Designing a minibinder for ribosomal protein eS24

The binder covers a surface of small ribosomal subunit protein eS24, from a Candidatus Bathyarchaeota archaeon, where a short helix and a nearby loop present hydrophobic side chains bordered by lysines and glutamates.

Target sequence: MSERKFELNIVSDQPNPAVGRREICFEVHHEQSSTPTRLEVKEKLAAKLNADPSTLIIEKMVTKVNSWKTVGTAYLYDSAERAKLFTPKHILRKEFPEEAKAEEKAGEGEAEKAEKGGEEG

Starting binder, with 82 residues and three helices: SPLEEYERRFERRMRLYLEFIREPPAEAHLLVDNIIDNLRDVPRGLRRIAIRWFRRFIELFREQGNERYARRFERELRRFQQ

Predicted complex (target, then binder):
């Protein structure tokens, strides 16, 4: 198959005005297909929310064992800057891996670059 | 340079955090963890700048009467300087 198929459903969408974000629970159904990547889900979720992907942070995604169903939590912020202020660094590394690589090169990125196993989902 | 670019983005981020917590919302606890993480994780070339920002946040929390956060940041600064 040349194209990955999945359906994305928003389960809940709760505003948090104190933080300036919407807190979103979603489900991905990918029957007869491999689990979609974080990027693929982020793009489809952003399109469904009519939002800039830079303002959308997927906090977590978990695929049910022996199923075609993935569940997740995402935050849609008022701005990309606000997203980066409120998002823990380990999640920012997942969401913006190229920026994380640049920061590692400015600091101590040589050891992780030499060791393939430094990346985590 | 990559370090100068990092420093510029870091300084801007710290200013944004400072501006936001001047009127601390009910969700301030979501930011203090991130602020401390950002300060602790600076490259070695920026440790002096991080210490300066630790002190700025401590001063701000004291001006606000928030001794709990001020003391927390003092503990993190001591750990950072060890």
């Amino acid at each position: 198959m040349s194209e990955r198929k999945f359906e994305l459903n928003i389960v809940s969408d709760q505003p948090n005005p104190a933080v300036g974000r919407r807190e979103i629970c979603f489900e991905v159904h990918h029957e007869q297909s491999s689990t979609p990547t974080r990027l693929e889900v982020k793009e489809k979720l952003a399109a469904k929310l009519n939002a800039d992907p830079s303002t959308l942070i997927i906090e977590k995604m978990v695929t049910k064992v022996n199923s075609w169903k993935t569940v997740g939590t995402a935050y849609l912020y008022d701005s990309a800057e606000r997203a980066k202020l409120f998002t823990p660094k380990h999640i920012l590394r997942k969401e913006f891996p190229e920026e994380a690589k640049a920061e590692e090169k400015a600091g101590e990125g040589e050891a992780e670059k030499a060791e393939k196993g430094g990346e985590e989902g | 340079s990559p370090l100068e670019e990092y420093e510029r983005r870091f300084e801007r981020r710290m200013r944004l955090y400072l501006e936001f917590i001047r009127e601390p919302p009910a969700e301030a606890h979501l930011l203090v963890d991130n602020i401390i993480d950002n300060l602790r994780d600076v490259p070695r070339g920026l440790r002096r700048i991080a210490i300066r920002w630790f002190r700025r946040f401590i001063e701000l929390f004291r001006e606000q009467g928030n001794e709990r956060y001020a003391r927390r940041f003092e503990r993190e600064l001591r750990r950072f300087q060890q």

At the start, binder helices 1 and 2 meet target L85 and F86, while binder R12 and D41 form salt bridges with target E81 and K89, respectively. All structures and outcomes here are computed from models of the interface, not measured. Each candidate is made from and compared with the current lead, initially the starting binder. Mutations always refer to the binder.

Problem 1. What does N34K, in helix 2, do? Solution. It ranks far worse. Binder N34 hydrogen-bonds to the backbone of target L85 and F86, and with lysine the binder cannot be placed reliably. A long, charged side chain probably cannot reproduce the geometry of the short amide.

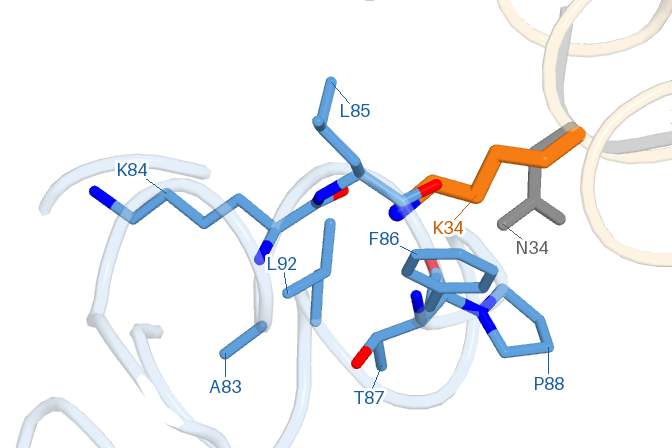
N34K overlaid on the earlier pose near target L85, F86 and T87, with the old side chain gray, the new one orange and target residues blue. Dashes in these pictures mark polar contacts in a single prediction; the text counts only contacts that most of the models share.

Problem 2. How does R56I, in helix 3, fare? Solution. Predicted binding is essentially unchanged. Neither arginine nor isoleucine makes lasting contact with the target, which probably explains why removing the charge matters little. The mutation is not kept.

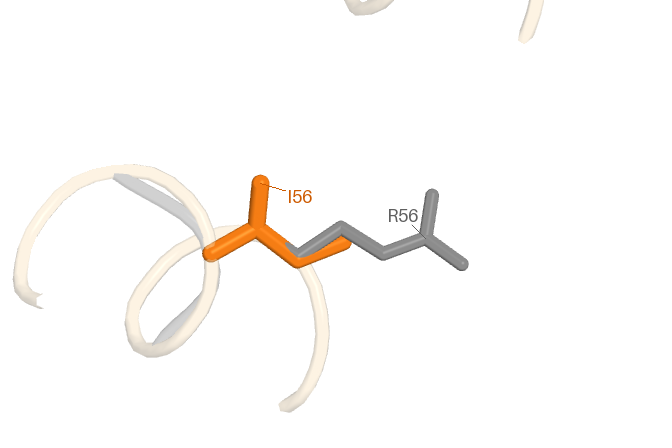
R56I, with the old binder overlaid on the new pose and no target residue close enough to draw.

Problem 3. What follows from Y6H in helix 1 with L31F in helix 2? Solution. The pair is predicted to impair binding. Binder Y6 rests against target E103, and binder L31 against target L85 and F86, but the candidate's placement is uncertain. Histidine may cover less surface, or phenylalanine may crowd the hydrophobic patch; the effects cannot be separated.

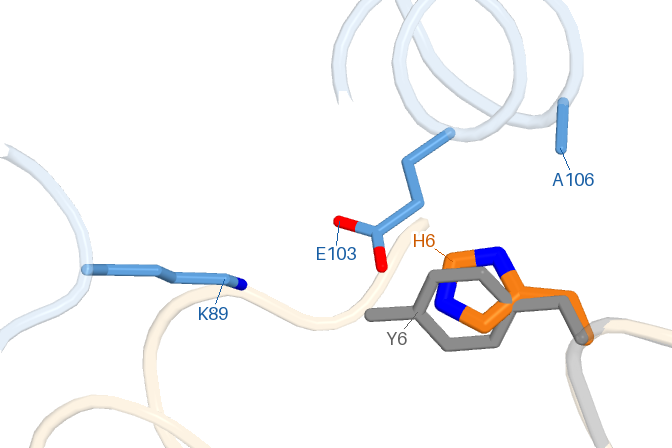
Y6H overlaid on the earlier pose, with target K89, E103 and A106.

Problem 4. How does R9N, in helix 1, compare? Solution. It ranks about the same and is not adopted. Arginine only grazes target E103, and asparagine makes no consistent contact. Binder R13 gains a salt bridge to that glutamate and binder Y6 reaches target A106, perhaps offsetting any small loss.

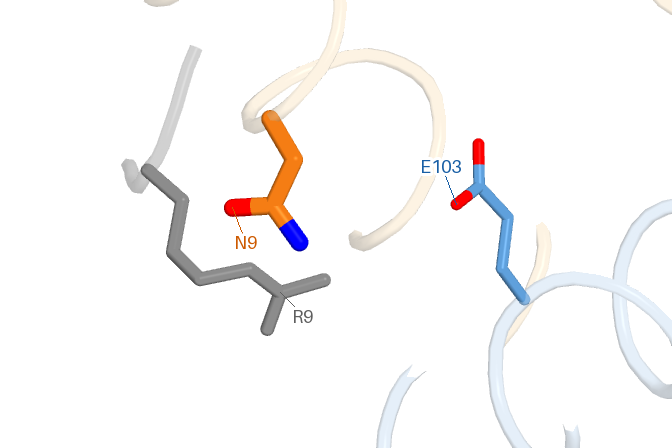
R9N beside target E103.

Problem 5. What is the effect of R12K, in helix 1? Solution. Predicted binding is about unchanged, and the current lead stays. Lysine preserves the salt bridge with target E81, suggesting that either positive side chain serves here.

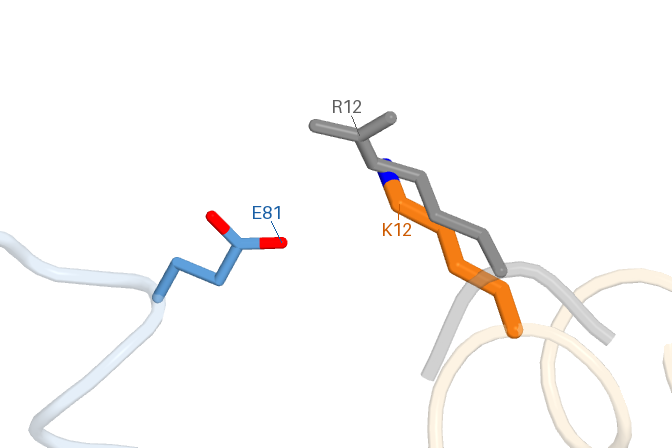
R12K beside target E81.

Problem 6. What happens when helix 1 carries R13W and Y17M? Solution. Predicted binding is greatly reduced. Binder R13 only brushes target L85 and E103, whereas binder Y17 lies against L85 and hydrogen-bonds to its backbone. No dependable arrangement emerges for the candidate. Methionine lacks the hydroxyl for that bond, though the bulky tryptophan could also be responsible.

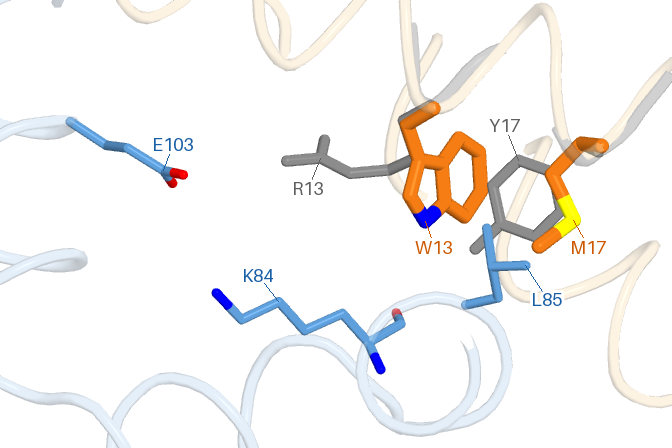
R13W and Y17M overlaid on the earlier pose, with target K84, L85 and E103.

Problem 7. Where does a candidate with P2Q, R12K and L31F rank? Solution. It ranks far worse, and its position on the target is unresolved. Binder P2, at the start of helix 1, has no stable contact, and R12K alone is neutral. Suspicion therefore falls on L31F, whose ring may fit poorly against target L85 and F86, although it is not tested alone.

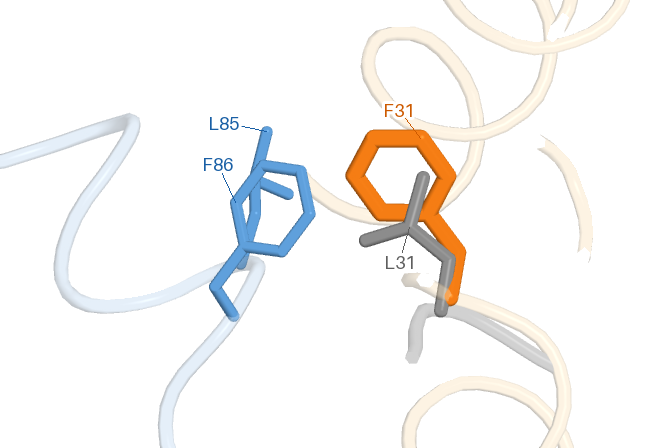
L31F overlaid on the earlier pose, with target L85 and F86.

Problem 8. What do F20D, L31H and N34D do together? Solution. They are expected to reduce affinity sharply. Binder F20, in helix 1, contacts target R82 and F86, while binder L31 and N34 engage target L85 and F86. The candidate has no trustworthy placement. Polar replacements probably suit this hydrophobic patch poorly, and aspartate cannot donate hydrogen bonds as asparagine does.

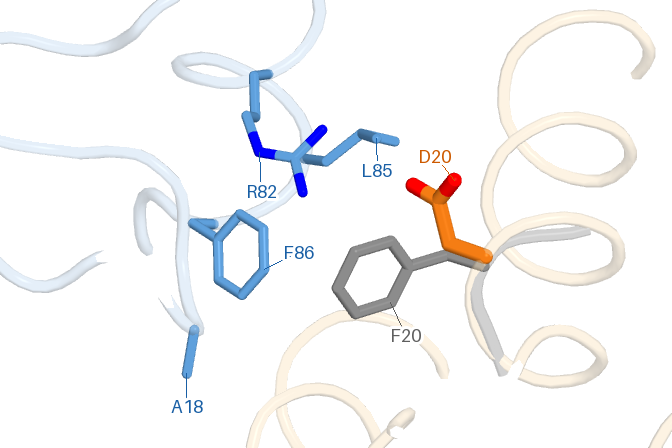
F20D overlaid on the earlier pose, with target A18, R82, L85 and F86.

Problem 9. What results from P24Y in a loop, D37E in helix 2 and I49V in helix 3? Solution. Predicted binding is improved, and this becomes the current lead. None of the old residues has a steady contact. Now binder Y24 meets target A18 and binder E37 lies against target K89, while position 49 stays out of contact. The binder shifts, and its F20 leaves target R82. The longer reach of tyrosine and glutamate plausibly helps, but neither is isolated.

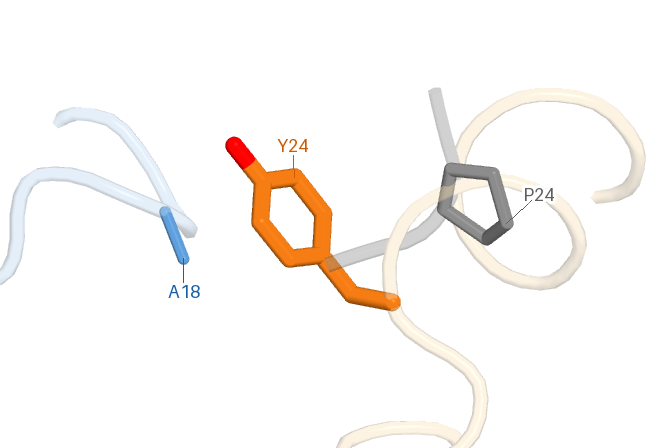
P24Y beside target A18.

Problem 10. How does this lead respond to L3I with L31F? Solution. The candidate ranks far worse. Binder L3, in helix 1, only skims target E110, while binder L31 sits against target F86; after mutation, no reliable complex is predicted. Every candidate containing L31F ranks below its lead, suggesting that the ring is too bulky here.

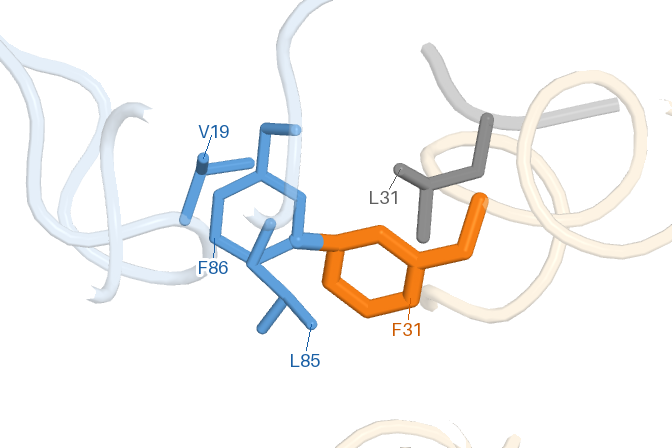
L31F with target V19, L85 and F86.

Problem 11. What comes of L30Y in helix 2 with V42A in a loop? Solution. The pair is expected to enhance affinity and is carried forward. Tyrosine keeps leucine's contact with target F86, adds packing against target V19 and hydrogen-bonds to target N16. Elsewhere, binder Y6 reaches target A106 and G107, and binder R9 forms a salt bridge with target E103. Position 42 has no regular contact before or after, so the hydroxyl-bearing ring is the likelier contributor, though this is unproven.

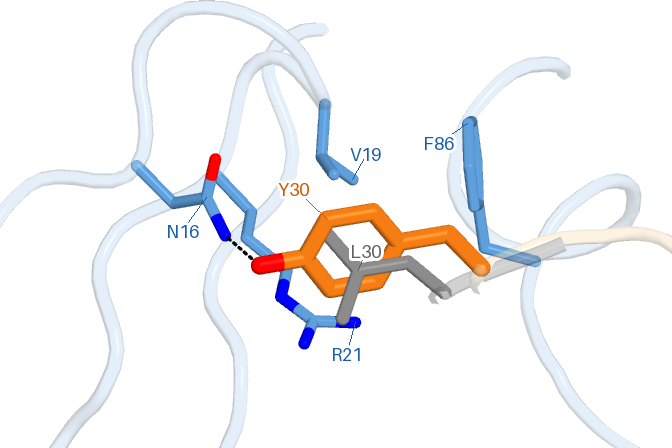
L30Y with target N16, V19, R21 and F86.

Problem 12. How do N34Q, L46F and R48G fare? Solution. Predicted binding is reduced. Glutamine touches target P88 instead of bonding to the backbone of target L85 and F86. Binder loop position 46 loosens its contact with target E110, and position 48, in helix 3, remains uninvolved. Binder Y6 also loses target A106 and G107, and binder E37 loses a hydrogen bond to the target K89 backbone. The longer amide may overshoot its partners, but the other mutations could contribute.

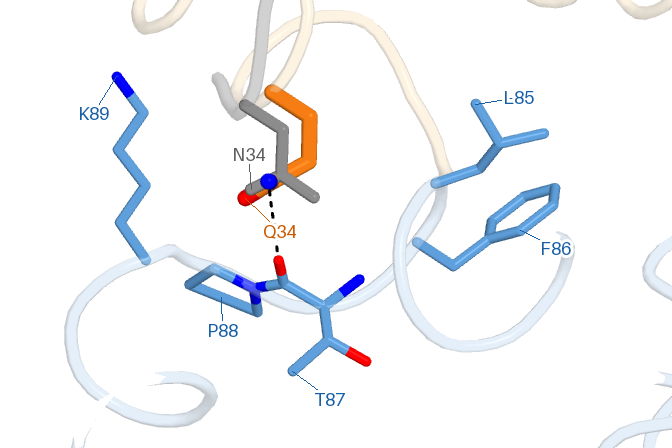
N34Q with target L85, F86 and P88.

Problem 13. What does F20M do alone? Solution. It is predicted to impair binding severely. Phenylalanine spans target A18 and F86, whereas methionine contacts target L85 and F86. Binder N34 trades its backbone bond from target F86 to T87, and binder L46 leaves target E110. New contacts, binder R13 with target E103 and binder E27 with target A18, do not compensate. A rigid ring probably fills the space between the target's loop and helix better than a flexible chain.

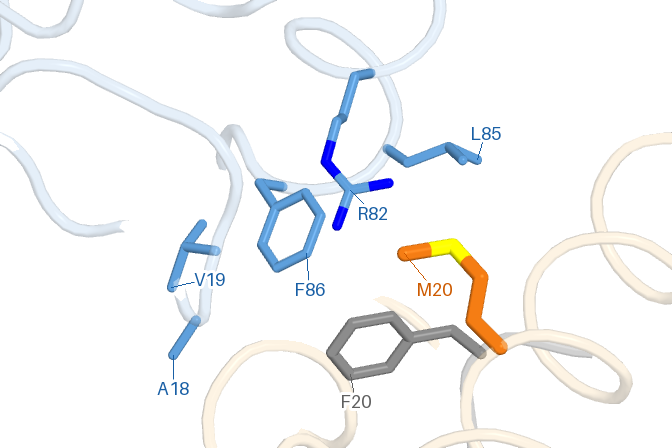
F20M with target A18, V19, L85 and F86.

Problem 14. How does a candidate with Y30I, D41E and R44E compare? Solution. It ranks worse. Isoleucine retains target F86 but gives up N16 and V19, a plausible cause that is not isolated. Binder E41 keeps the salt bridge to target K89, and loop position 44 loses faint contacts with target A111 and E115. Binder R13 replaces R9 at target E103, binder L16 leaves target E81, and binder N34 switches from target F86 to T87.

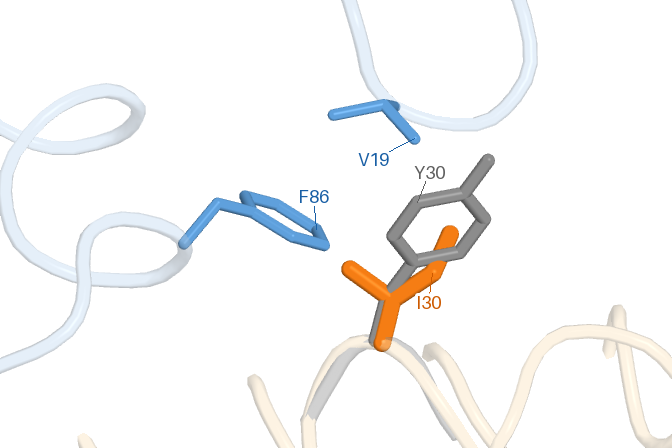
Y30I with target V19 and F86, the old binder overlaid on the new pose.

Problem 15. What is the effect of N34W? Solution. It is expected to reduce affinity. Tryptophan lies against target F86 and P88 but forfeits asparagine's backbone hydrogen bonds. Binder Y6 loses target G107, binder R9 its bridge to target E103, and binder E37 its bond to the target K89 backbone. Added bulk seems a poor substitute for a well-placed amide.

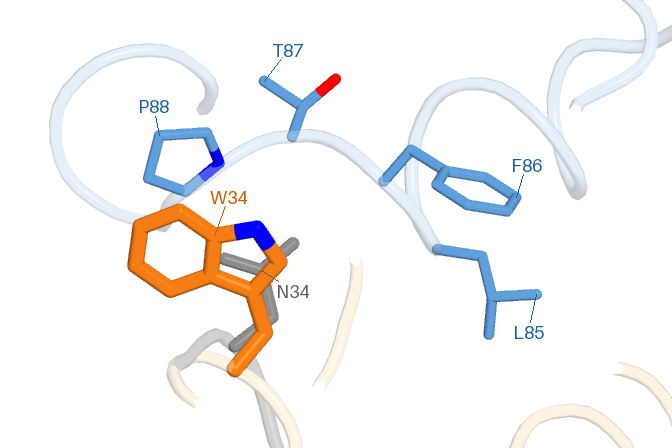
N34W with target L85, F86, T87 and P88.

Problem 16. What happens with Y17R? Solution. It is predicted to improve binding and joins the current lead. In the preceding lead, tyrosine simply rests against target L85. Arginine keeps that contact and hydrogen-bonds to the backbone of target K84 and L85, probably because its long side chain brings donors to carbonyls near the helix end. Binder P2 gains target A106, and binder R13 meets target K84 despite their like charges. Meanwhile, binder N34 loses its bond to target L85, and binder Y6 and L46 lose target G107 and E110, respectively.

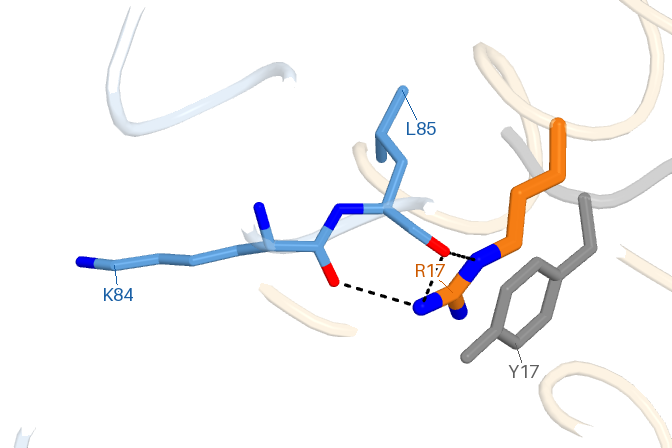
Y17R with target K84 and L85.

Problem 17. What follows from E27R, L31N and E37K? Solution. Predicted binding is greatly reduced, with no clear docking arrangement. In the current lead, binder loop residue E27 grazes target A18, binder L31 contacts target F86, and binder E37 lies against target K89. Asparagine may weaken the hydrophobic packing and lysine may repel K89, but the individual effects are unknown.

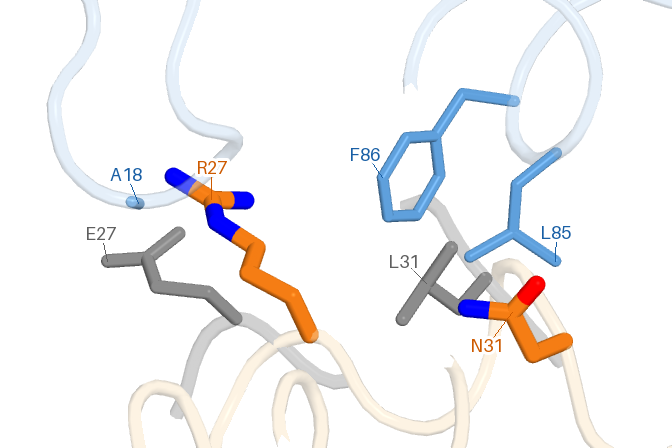
L31N and E27R with target A18, L85 and F86.

Problem 18. Where does F20A with N34Y rank? Solution. It ranks far worse. Binder F20 nestles against target A18, V19 and F86, and binder N34 bonds to the F86 backbone; the candidate cannot be positioned with confidence. Alanine probably leaves a cavity, while tyrosine may be too large to replace the amide.

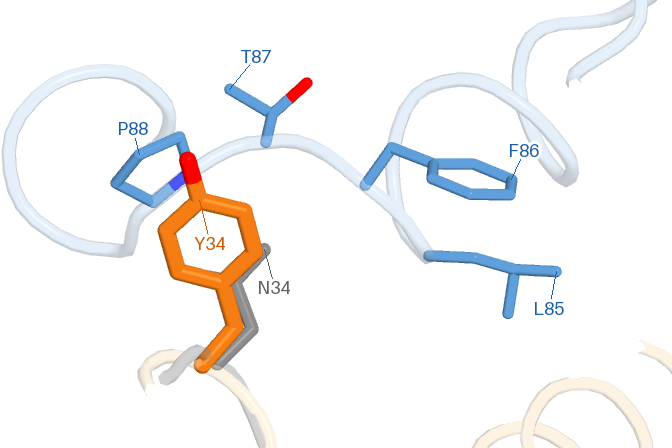
N34Y overlaid on the earlier pose, with target L85, F86, T87 and P88.

The best design is candidate 16, carrying Y17R, P24Y, L30Y, D37E, V42A and I49V. It ranks far better than the start, and its interface is predicted with confidence.

Final sequence: SPLEEYERRFERRMRLRLEFIREYPAEAHYLVDNIIENLRDAPRGLRRVAIRWFRRFIELFREQGNERYARRFERELRRFQQ

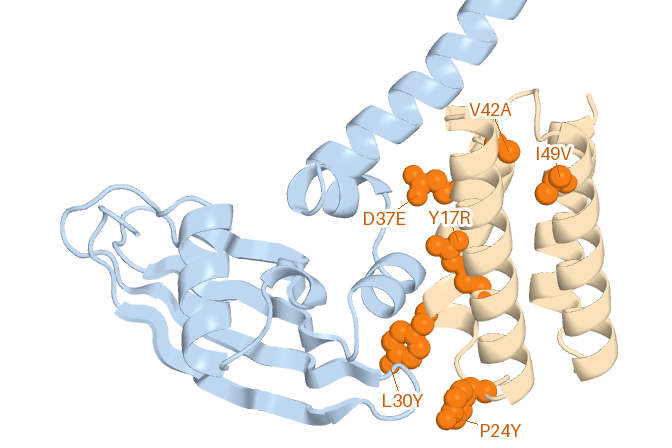
The final complex, with the target pale blue, the binder pale orange and side chains that differ from the start as orange spheres.

The predictions favor a binder that surrounds target L85 and F86 and extends onto target A18 and V19. On the binder, this means phenylalanine at 20, leucine at 31 and probably tyrosines at 24 and 30, the latter also bonding to target N16. They also favor donors matched to the target backbone from K84 to F86: a long arginine at binder position 17 and a short asparagine at 34.

Around this center, binder R9 and R13 pair with target E99 and E103, binder R12 pairs with target E81, and binder E37 and D41 face target K89. This rim appears more tolerant, since the starting binder accepts asparagine at 9 or lysine at 12. The predictions argue against removing the ring at 20 or replacing N34 and, on evidence from combined mutations only, against aromatic or polar residues at 31.